# Nanobody variants against a RelE/ParE family toxin

A glutamine stood out among the isoleucines of this site, offering a hydrogen bond on a largely hydrophobic surface. It belonged to the target, a RelE/ParE family toxin from a type II toxin-antitoxin system of Bacteroidota. All structures and binding effects described here were computed, and none was measured.

Target sequence: MKNFGIRIDPMAIADIQKITIWYNQKQKMLGKSFQDTTIKQISKLAKAPNSYAIHYNEIRCMLVKKFPYMVHFYINEKLGFVEVLAVISTHRSPKIWEVKTERN

Starting nanobody: QLQLVESGGGLVQAGGSMRLSCAASGTTFIKVNGWHRQAPGKQRELVARIDGGSTKYDDSVKGRFTISRDNTKNTVYLQMNSLKVEDTAVYYCAAAIVSASGSYINFAYWGQGTQVTVSS

Residues are numbered sequentially along each chain, without an antibody scheme. In the binder's CDR1 loop, Thr27 hydrogen-bonded to that glutamine, target Gln17. Binder Phe29 lay among target Ile13, Ile16, Gln35 and Ile39, and binder Ile30 also met Ile13. From the CDR3 loop, Ile97 contacted target Ile8 and Ile39, while Ile105, Phe107 and Tyr109 rested on target Ser43, Ile8 and Pro10, respectively.

Each variant was made from and compared with the reference, the best design up to that point.

## 1. Phenylalanine 29 to asparagine

Swapping binder phenylalanine 29 to asparagine reduced predicted binding. The ring had bridged two target helices, and the variant could not be placed with confidence. A small amide was probably a poor substitute among the isoleucines.

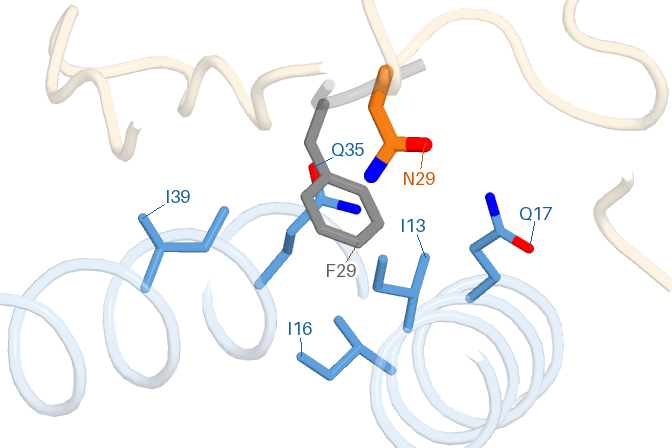
Binder phenylalanine 29 (gray) to asparagine (orange), with target Ile13, Ile16, Gln35 and Ile39 in blue. The close-ups each come from a single predicted structure, whose polar contacts are dashed; the text goes by what most predictions agree on, which may be fewer bonds.

## 2. Phenylalanine 107 to arginine

With phenylalanine 107 changed to arginine in CDR3, the design ranked worse. No reliable pose emerged, perhaps because a charged group had replaced the ring lying against hydrophobic target Ile8.

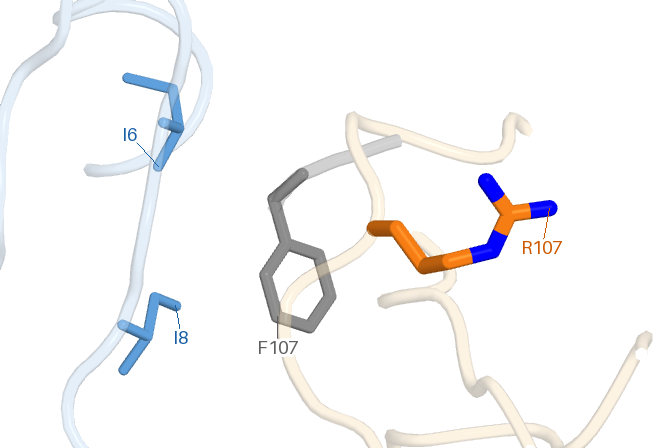
Phenylalanine 107 to arginine, with target Ile6 and Ile8.

## 3. Isoleucine 30 to tyrosine

Changing isoleucine 30 to tyrosine in CDR1 was predicted to impair binding. The isoleucine had sat against target Ile13, and the new complex was uncertain. The larger ring may not have fitted there.

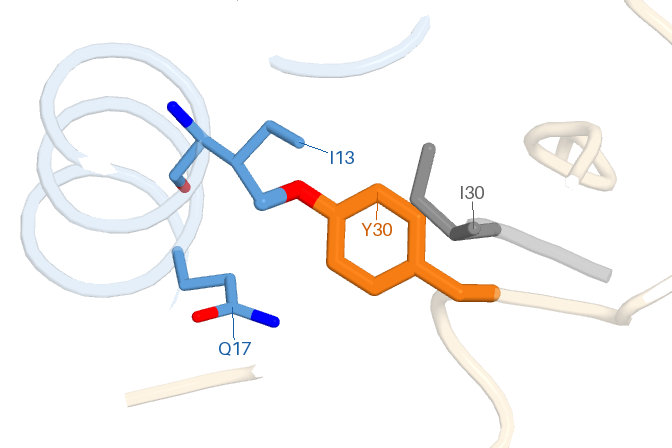
Isoleucine 30 to tyrosine, with target Ile13 and Gln17.

## 4. Threonine 27 to aspartate, phenylalanine 29 to tyrosine

Two CDR1 swaps, threonine 27 to aspartate and phenylalanine 29 to tyrosine, together reduced predicted binding. They altered both the hydrogen-bond partner of target Gln17 and the ring between the helices. The variant had no dependable pose, and the pair alone could not show which swap mattered.

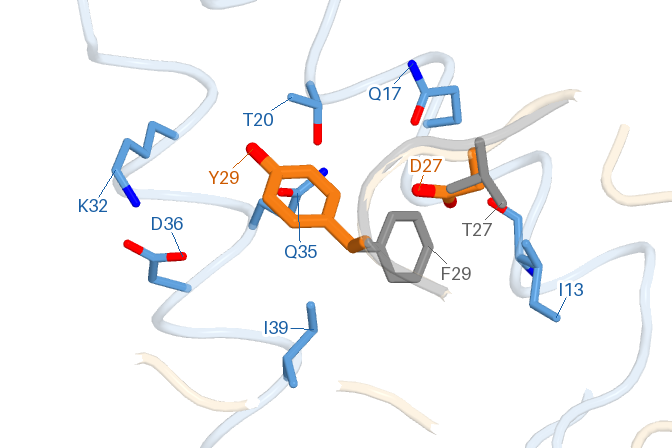
Threonine 27 to aspartate and phenylalanine 29 to tyrosine, laid onto the earlier pose, with target Ile13, Gln17, Gln35 and Ile39.

## 5. Glycine 26 to phenylalanine, phenylalanine 29 to tyrosine

The variant combining glycine 26 to phenylalanine with phenylalanine 29 to tyrosine ranked worse. Binder Gly26 had only grazed target Gln17, and the new arrangement was unresolved. Added bulk at either position could have disturbed CDR1.

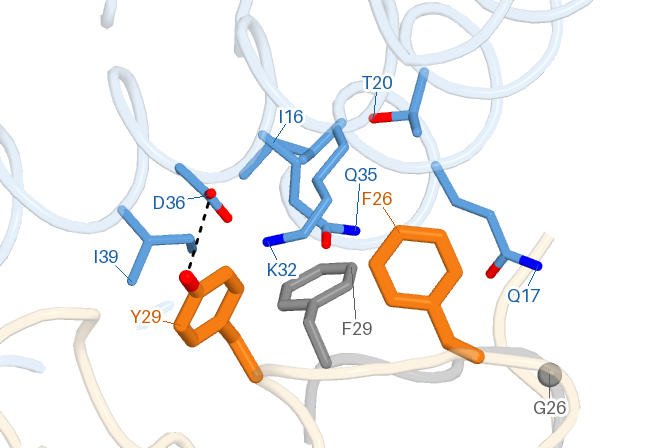
Glycine 26 to phenylalanine and phenylalanine 29 to tyrosine, with target Ile16, Gln17, Gln35 and Ile39.

## 6. Phenylalanine 29 to tyrosine

On its own, phenylalanine 29 to tyrosine reduced predicted binding. The binder again lacked a trustworthy placement, suggesting that the patch around target Ile13, Ile16 and Ile39 accommodated even one added hydroxyl poorly. This swap may have been enough to explain the previous two results.

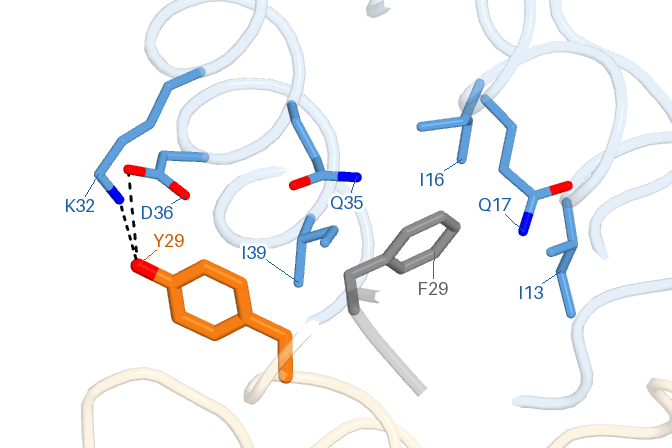
Phenylalanine 29 to tyrosine, with target Ile13, Ile16, Gln35 and Ile39.

## 7. Isoleucine 97 to tryptophan

Swapping isoleucine 97 to tryptophan in CDR3 left predicted binding essentially unchanged. The isoleucine had contacted target Ile8 and Ile39, whereas the tryptophan lay against Gln35, Asp36 and Ile39 and hydrogen-bonded to Gln35. The pose shifted, and binder Phe29 lost target Ile39. Gains and losses apparently cancelled, and the starting design remained the reference.

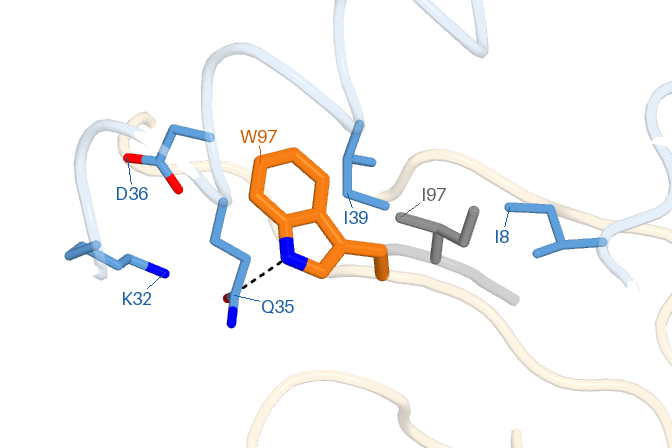
Isoleucine 97 to tryptophan, with target Ile8, Gln35, Asp36 and Ile39.

## 8. Phenylalanine 29 to aspartate, alanine 108 to tyrosine

Phenylalanine 29 to aspartate, paired with alanine 108 to tyrosine, was predicted to impair binding. Binder Ala108 had made no consistent contact, and the variant gave no credible pose. A carboxylate among the target's isoleucines was a plausible cause, though neither swap was tested alone.

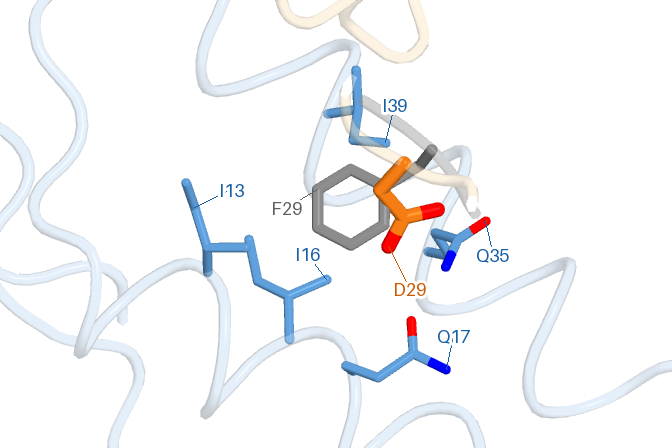
Phenylalanine 29 to aspartate, laid onto the earlier pose, with target Ile13, Ile16, Gln35 and Ile39.

## 9. Isoleucine 97 to leucine

Changing isoleucine 97 to leucine improved predicted binding. Leucine kept target Ile8 and Ile39 and also reached Ile13. Nearby, binder Ser99 settled against target Asp36 and Ile39, and the backbone of binder Ala100 hydrogen-bonded to Asp36, while binder Phe107 left target Ile8. Moving the side chain's branch point seemed to seat CDR3 better, and this variant became the reference.

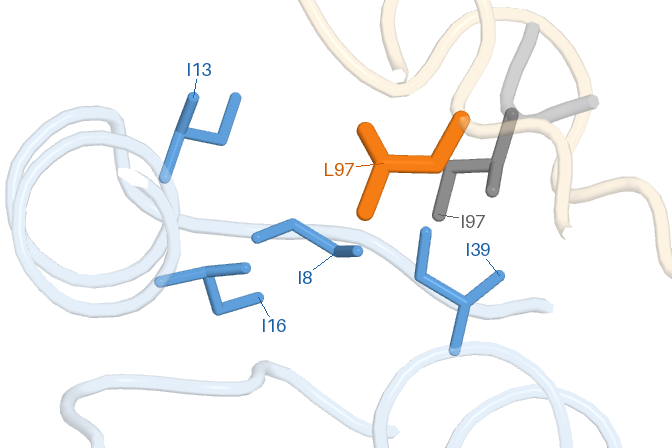
Isoleucine 97 to leucine, with target Ile8, Ile13, Ile16 and Ile39.

## 10. Serine 99 to phenylalanine

With serine 99 swapped to phenylalanine in CDR3, the design ranked far worse. The serine had fitted against target Asp36 and Ile39. A rigid ring may have crowded that helix, although the model was too uncertain to show it.

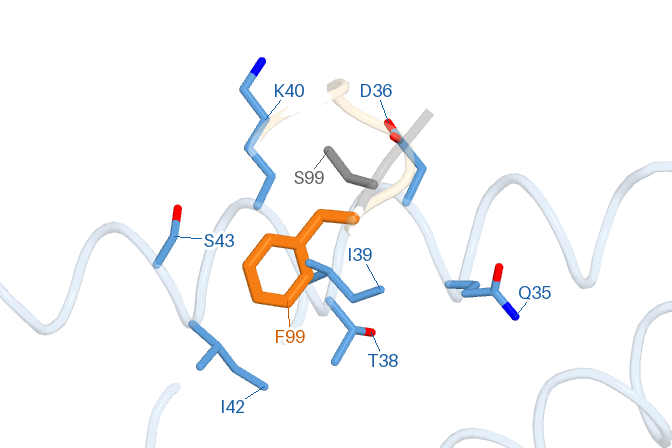
Serine 99 to phenylalanine, laid onto the earlier pose, with target Asp36, Ile39 and Ser43.

## 11. Threonine 28 to tyrosine

Threonine 28 to tyrosine in CDR1 reduced predicted binding. A faint contact with target Gln35 gave way to one with Gln17 as the pose moved. Binder Thr27 gained a hydrogen bond to target Gln17, and binder Ala100 and Ile105 reached target Lys32 and Ile39, respectively. However, binder Ala108 lost target Ile8 and binder Tyr109 lost target Ile13, hydrophobic contacts that may have been worth more.

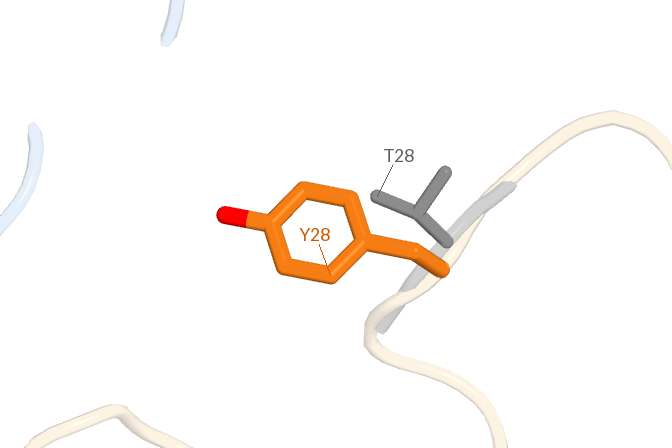
Threonine 28 to tyrosine, with the old binder laid onto the new pose.

## 12. Glycine 26 to glutamate, serine 101 to asparagine

A variant carrying glycine 26 to glutamate and serine 101 to asparagine ranked worse. Binder position 26 lost its backbone hydrogen bond to target Gln17, and position 101 stopped brushing target Asp36 and Lys40. Binder Ala108 also came off target Ile8. Glycine's flexibility may have supported the hydrogen bond, but the swaps were not separated.

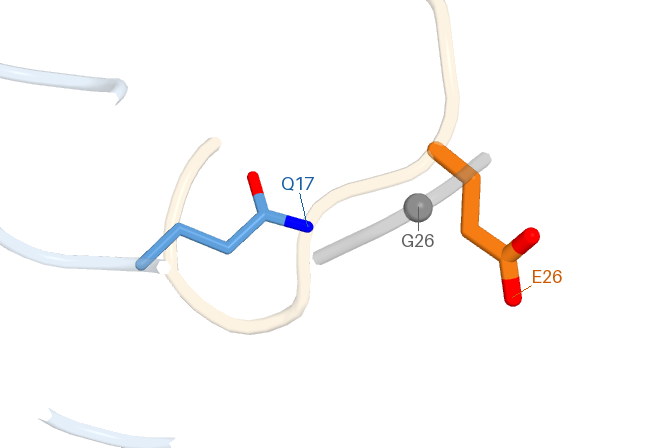
Glycine 26 to glutamate, with target Gln17.

## 13. Phenylalanine 107 to asparagine

Swapping phenylalanine 107 to asparagine greatly improved predicted binding. The ring had no stable target contact in this reference, and the asparagine only skimmed target Ile6 and Arg7. Next door, binder Ala108 traded its packing against target Ile8 for a backbone-to-backbone hydrogen bond with that strand residue, while binder Leu97 lost target Ile13.

A compact, neutral side chain probably let the backbones approach, which the long, charged arginine tried in the starting design may not have allowed. The new reference carried Leu97 and Asn107.

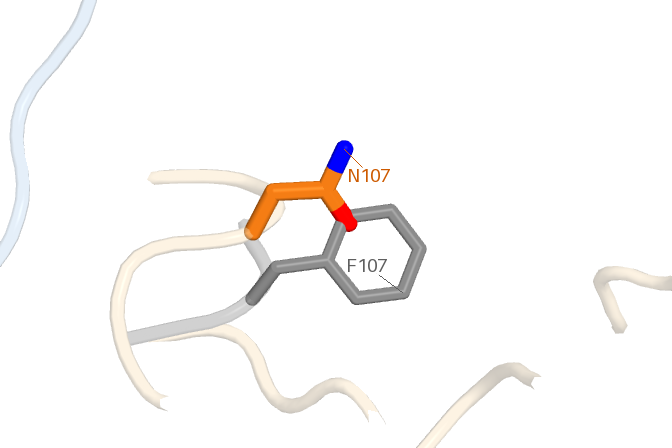
Phenylalanine 107 to asparagine in the binder.

## 14. Glycine 26 to alanine, phenylalanine 29 to tyrosine

Glycine 26 to alanine with phenylalanine 29 to tyrosine sharply reduced predicted binding. Binder position 26 lost its backbone hydrogen bond to target Gln17. The tyrosine still lay against target Ile16, Gln35 and Ile39, but hydrogen-bonded to the backbone of Ile13 and Gln17 instead of packing against them.

Binder Leu97 regained target Ile13 and binder Ala108 regained target Ile8, evidently without compensating. The result agreed with tyrosine's earlier showing, though the alanine's share was unknown.

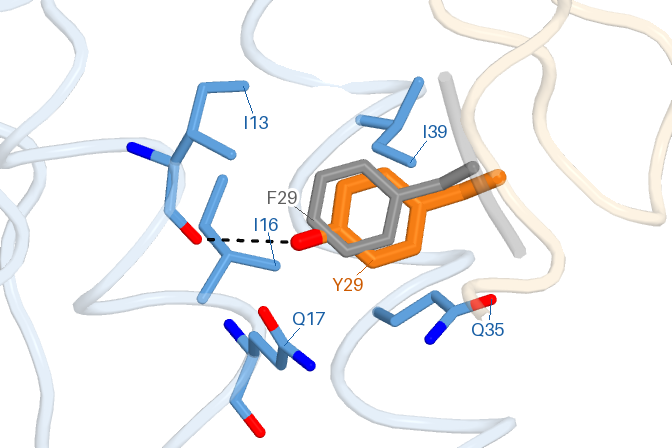
Phenylalanine 29 to tyrosine, with target Ile13, Ile16, Gln17, Gln35 and Ile39.

## 15. Threonine 27 to alanine, serine 101 to tyrosine

Changing threonine 27 to alanine and serine 101 to tyrosine was predicted to impair binding. Binder position 27 gave up a light touch on target Ile13 but still grazed Gln17, while the tyrosine made fuller contact than serine had, lying against target Asp36 and Lys40. These contacts did not explain the decline.

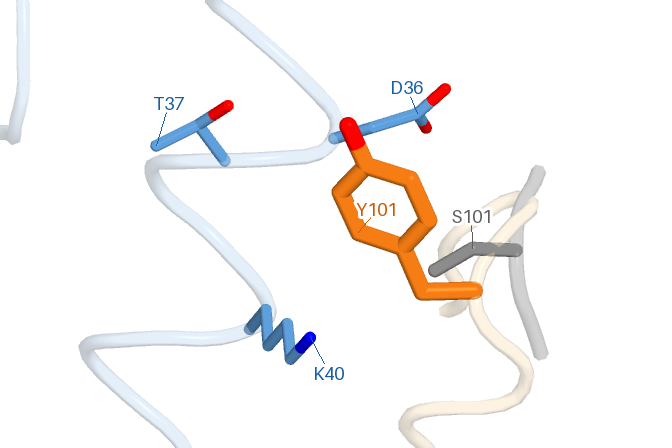
Serine 101 to tyrosine, with target Asp36, Thr37 and Lys40.

## 16. Valine 32 to proline, serine 99 to lysine

The variant combining valine 32 to proline with serine 99 to lysine ranked better. Binder position 32 had no consistent target contact before or after, and position 99 moved from target Asp36 and Ile39 to Ser43. Binder Ala100 exchanged its hydrogen bond to target Asp36 for packing, and binder Ile105 lost target Ile42.

Flexible lysine may have fitted where phenylalanine could not, or proline may have steadied CDR1. Neither was isolated, and both passed into the reference.

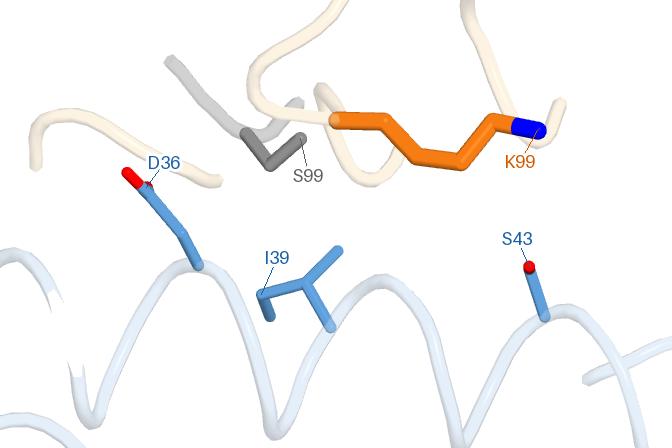
Serine 99 to lysine, with target Asp36, Ile39 and Ser43.

## 17. Leucine 97 to glutamine

Leucine 97 to glutamine in CDR3 strongly reduced predicted binding. Leucine had covered target Ile8, and no convincing pose remained. Since isoleucine and tryptophan had both been tolerated here, polarity was a likelier cause than size.

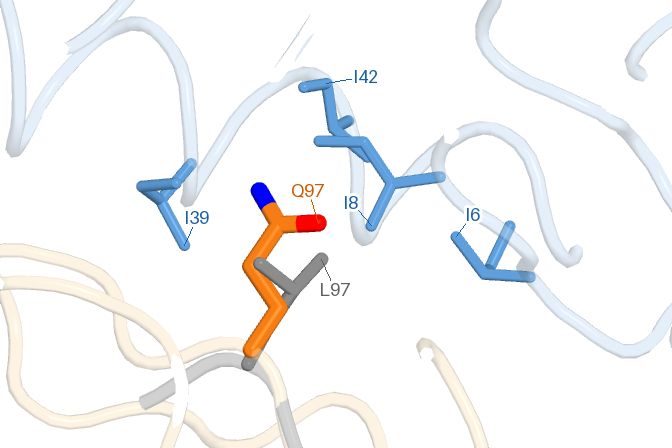
Leucine 97 to glutamine, laid onto the earlier pose, with target Ile6, Ile8, Ile39 and Ile42.

## 18. Isoleucine 105 to leucine

With isoleucine 105 changed to leucine in CDR3, the design ranked worse. Both side chains met target Ile6 and Ser43, so the contacts offered no explanation. Isoleucine's branching may simply have suited this spot better.

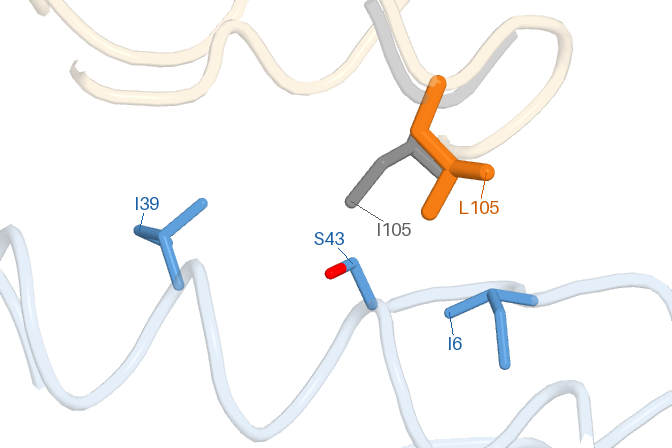
Isoleucine 105 to leucine, with target Ile6, Ile39 and Ser43.

## 19. Isoleucine 30 to threonine

Swapping isoleucine 30 to threonine in CDR1 was predicted to impair binding severely. The isoleucine had leaned on target Ile13, and the variant's placement was unreliable. Taken with the tyrosine result, this suggested a need for a medium-sized, fully nonpolar side chain.

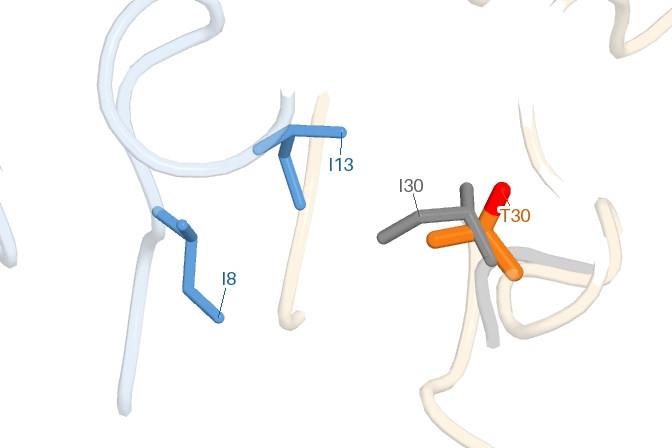
Isoleucine 30 to threonine, with target Ile8 and Ile13.

## The final design and what the target favored

Variant 16 was the best overall, carrying valine 32 to proline, isoleucine 97 to leucine, serine 99 to lysine and phenylalanine 107 to asparagine. It ranked far better than the start, and its interface was predicted with confidence.

Final nanobody: QLQLVESGGGLVQAGGSMRLSCAASGTTFIKPNGWHRQAPGKQRELVARIDGGSTKYDDSVKGRFTISRDNTKNTVYLQMNSLKVEDTAVYYCAAALVKASGSYINNAYWGQGTQVTVSS

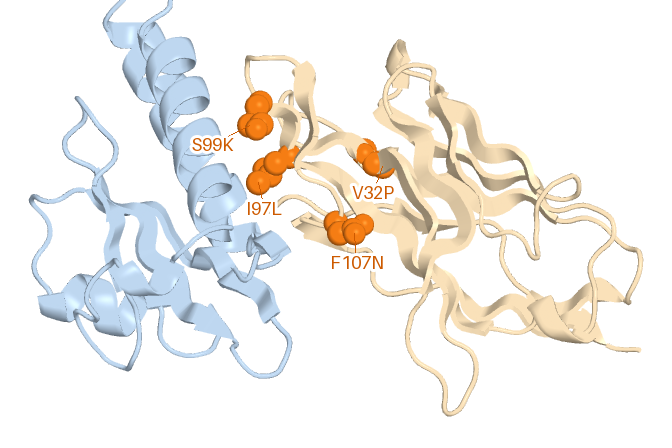
The final complex, with the target pale blue, the binder pale orange and side chains that differ from the start as orange spheres.

The predictions favored a closely fitted hydrophobic core. In CDR1, that meant phenylalanine at 29 between the target's helices and isoleucine at 30 against target Ile13. In CDR3, it meant leucine at 97 on target Ile8 and isoleucine at 105 on target Ile6 and Ser43. Binder Tyr109 and framework residues Gln1 and Leu2, none of them varied, covered target Pro10 and Ile13.

Hydrogen bonds bordered this core, joining the binder's Gly26 backbone to target Gln17, binder Thr28 to target Gln35, and the backbones of binder Ala108 and target Ile8. The rankings supported a small, neutral asparagine at binder position 107, and lysine at 99 together with proline at 32.

They argued against polar replacements at binder positions 29, 30 and 97, including tyrosine at 29, and against tyrosine at 28, phenylalanine at 99 and arginine at 107. Replacing binder Gly26, Thr27 or Ser101 was also disfavored, though only ever tested alongside another swap.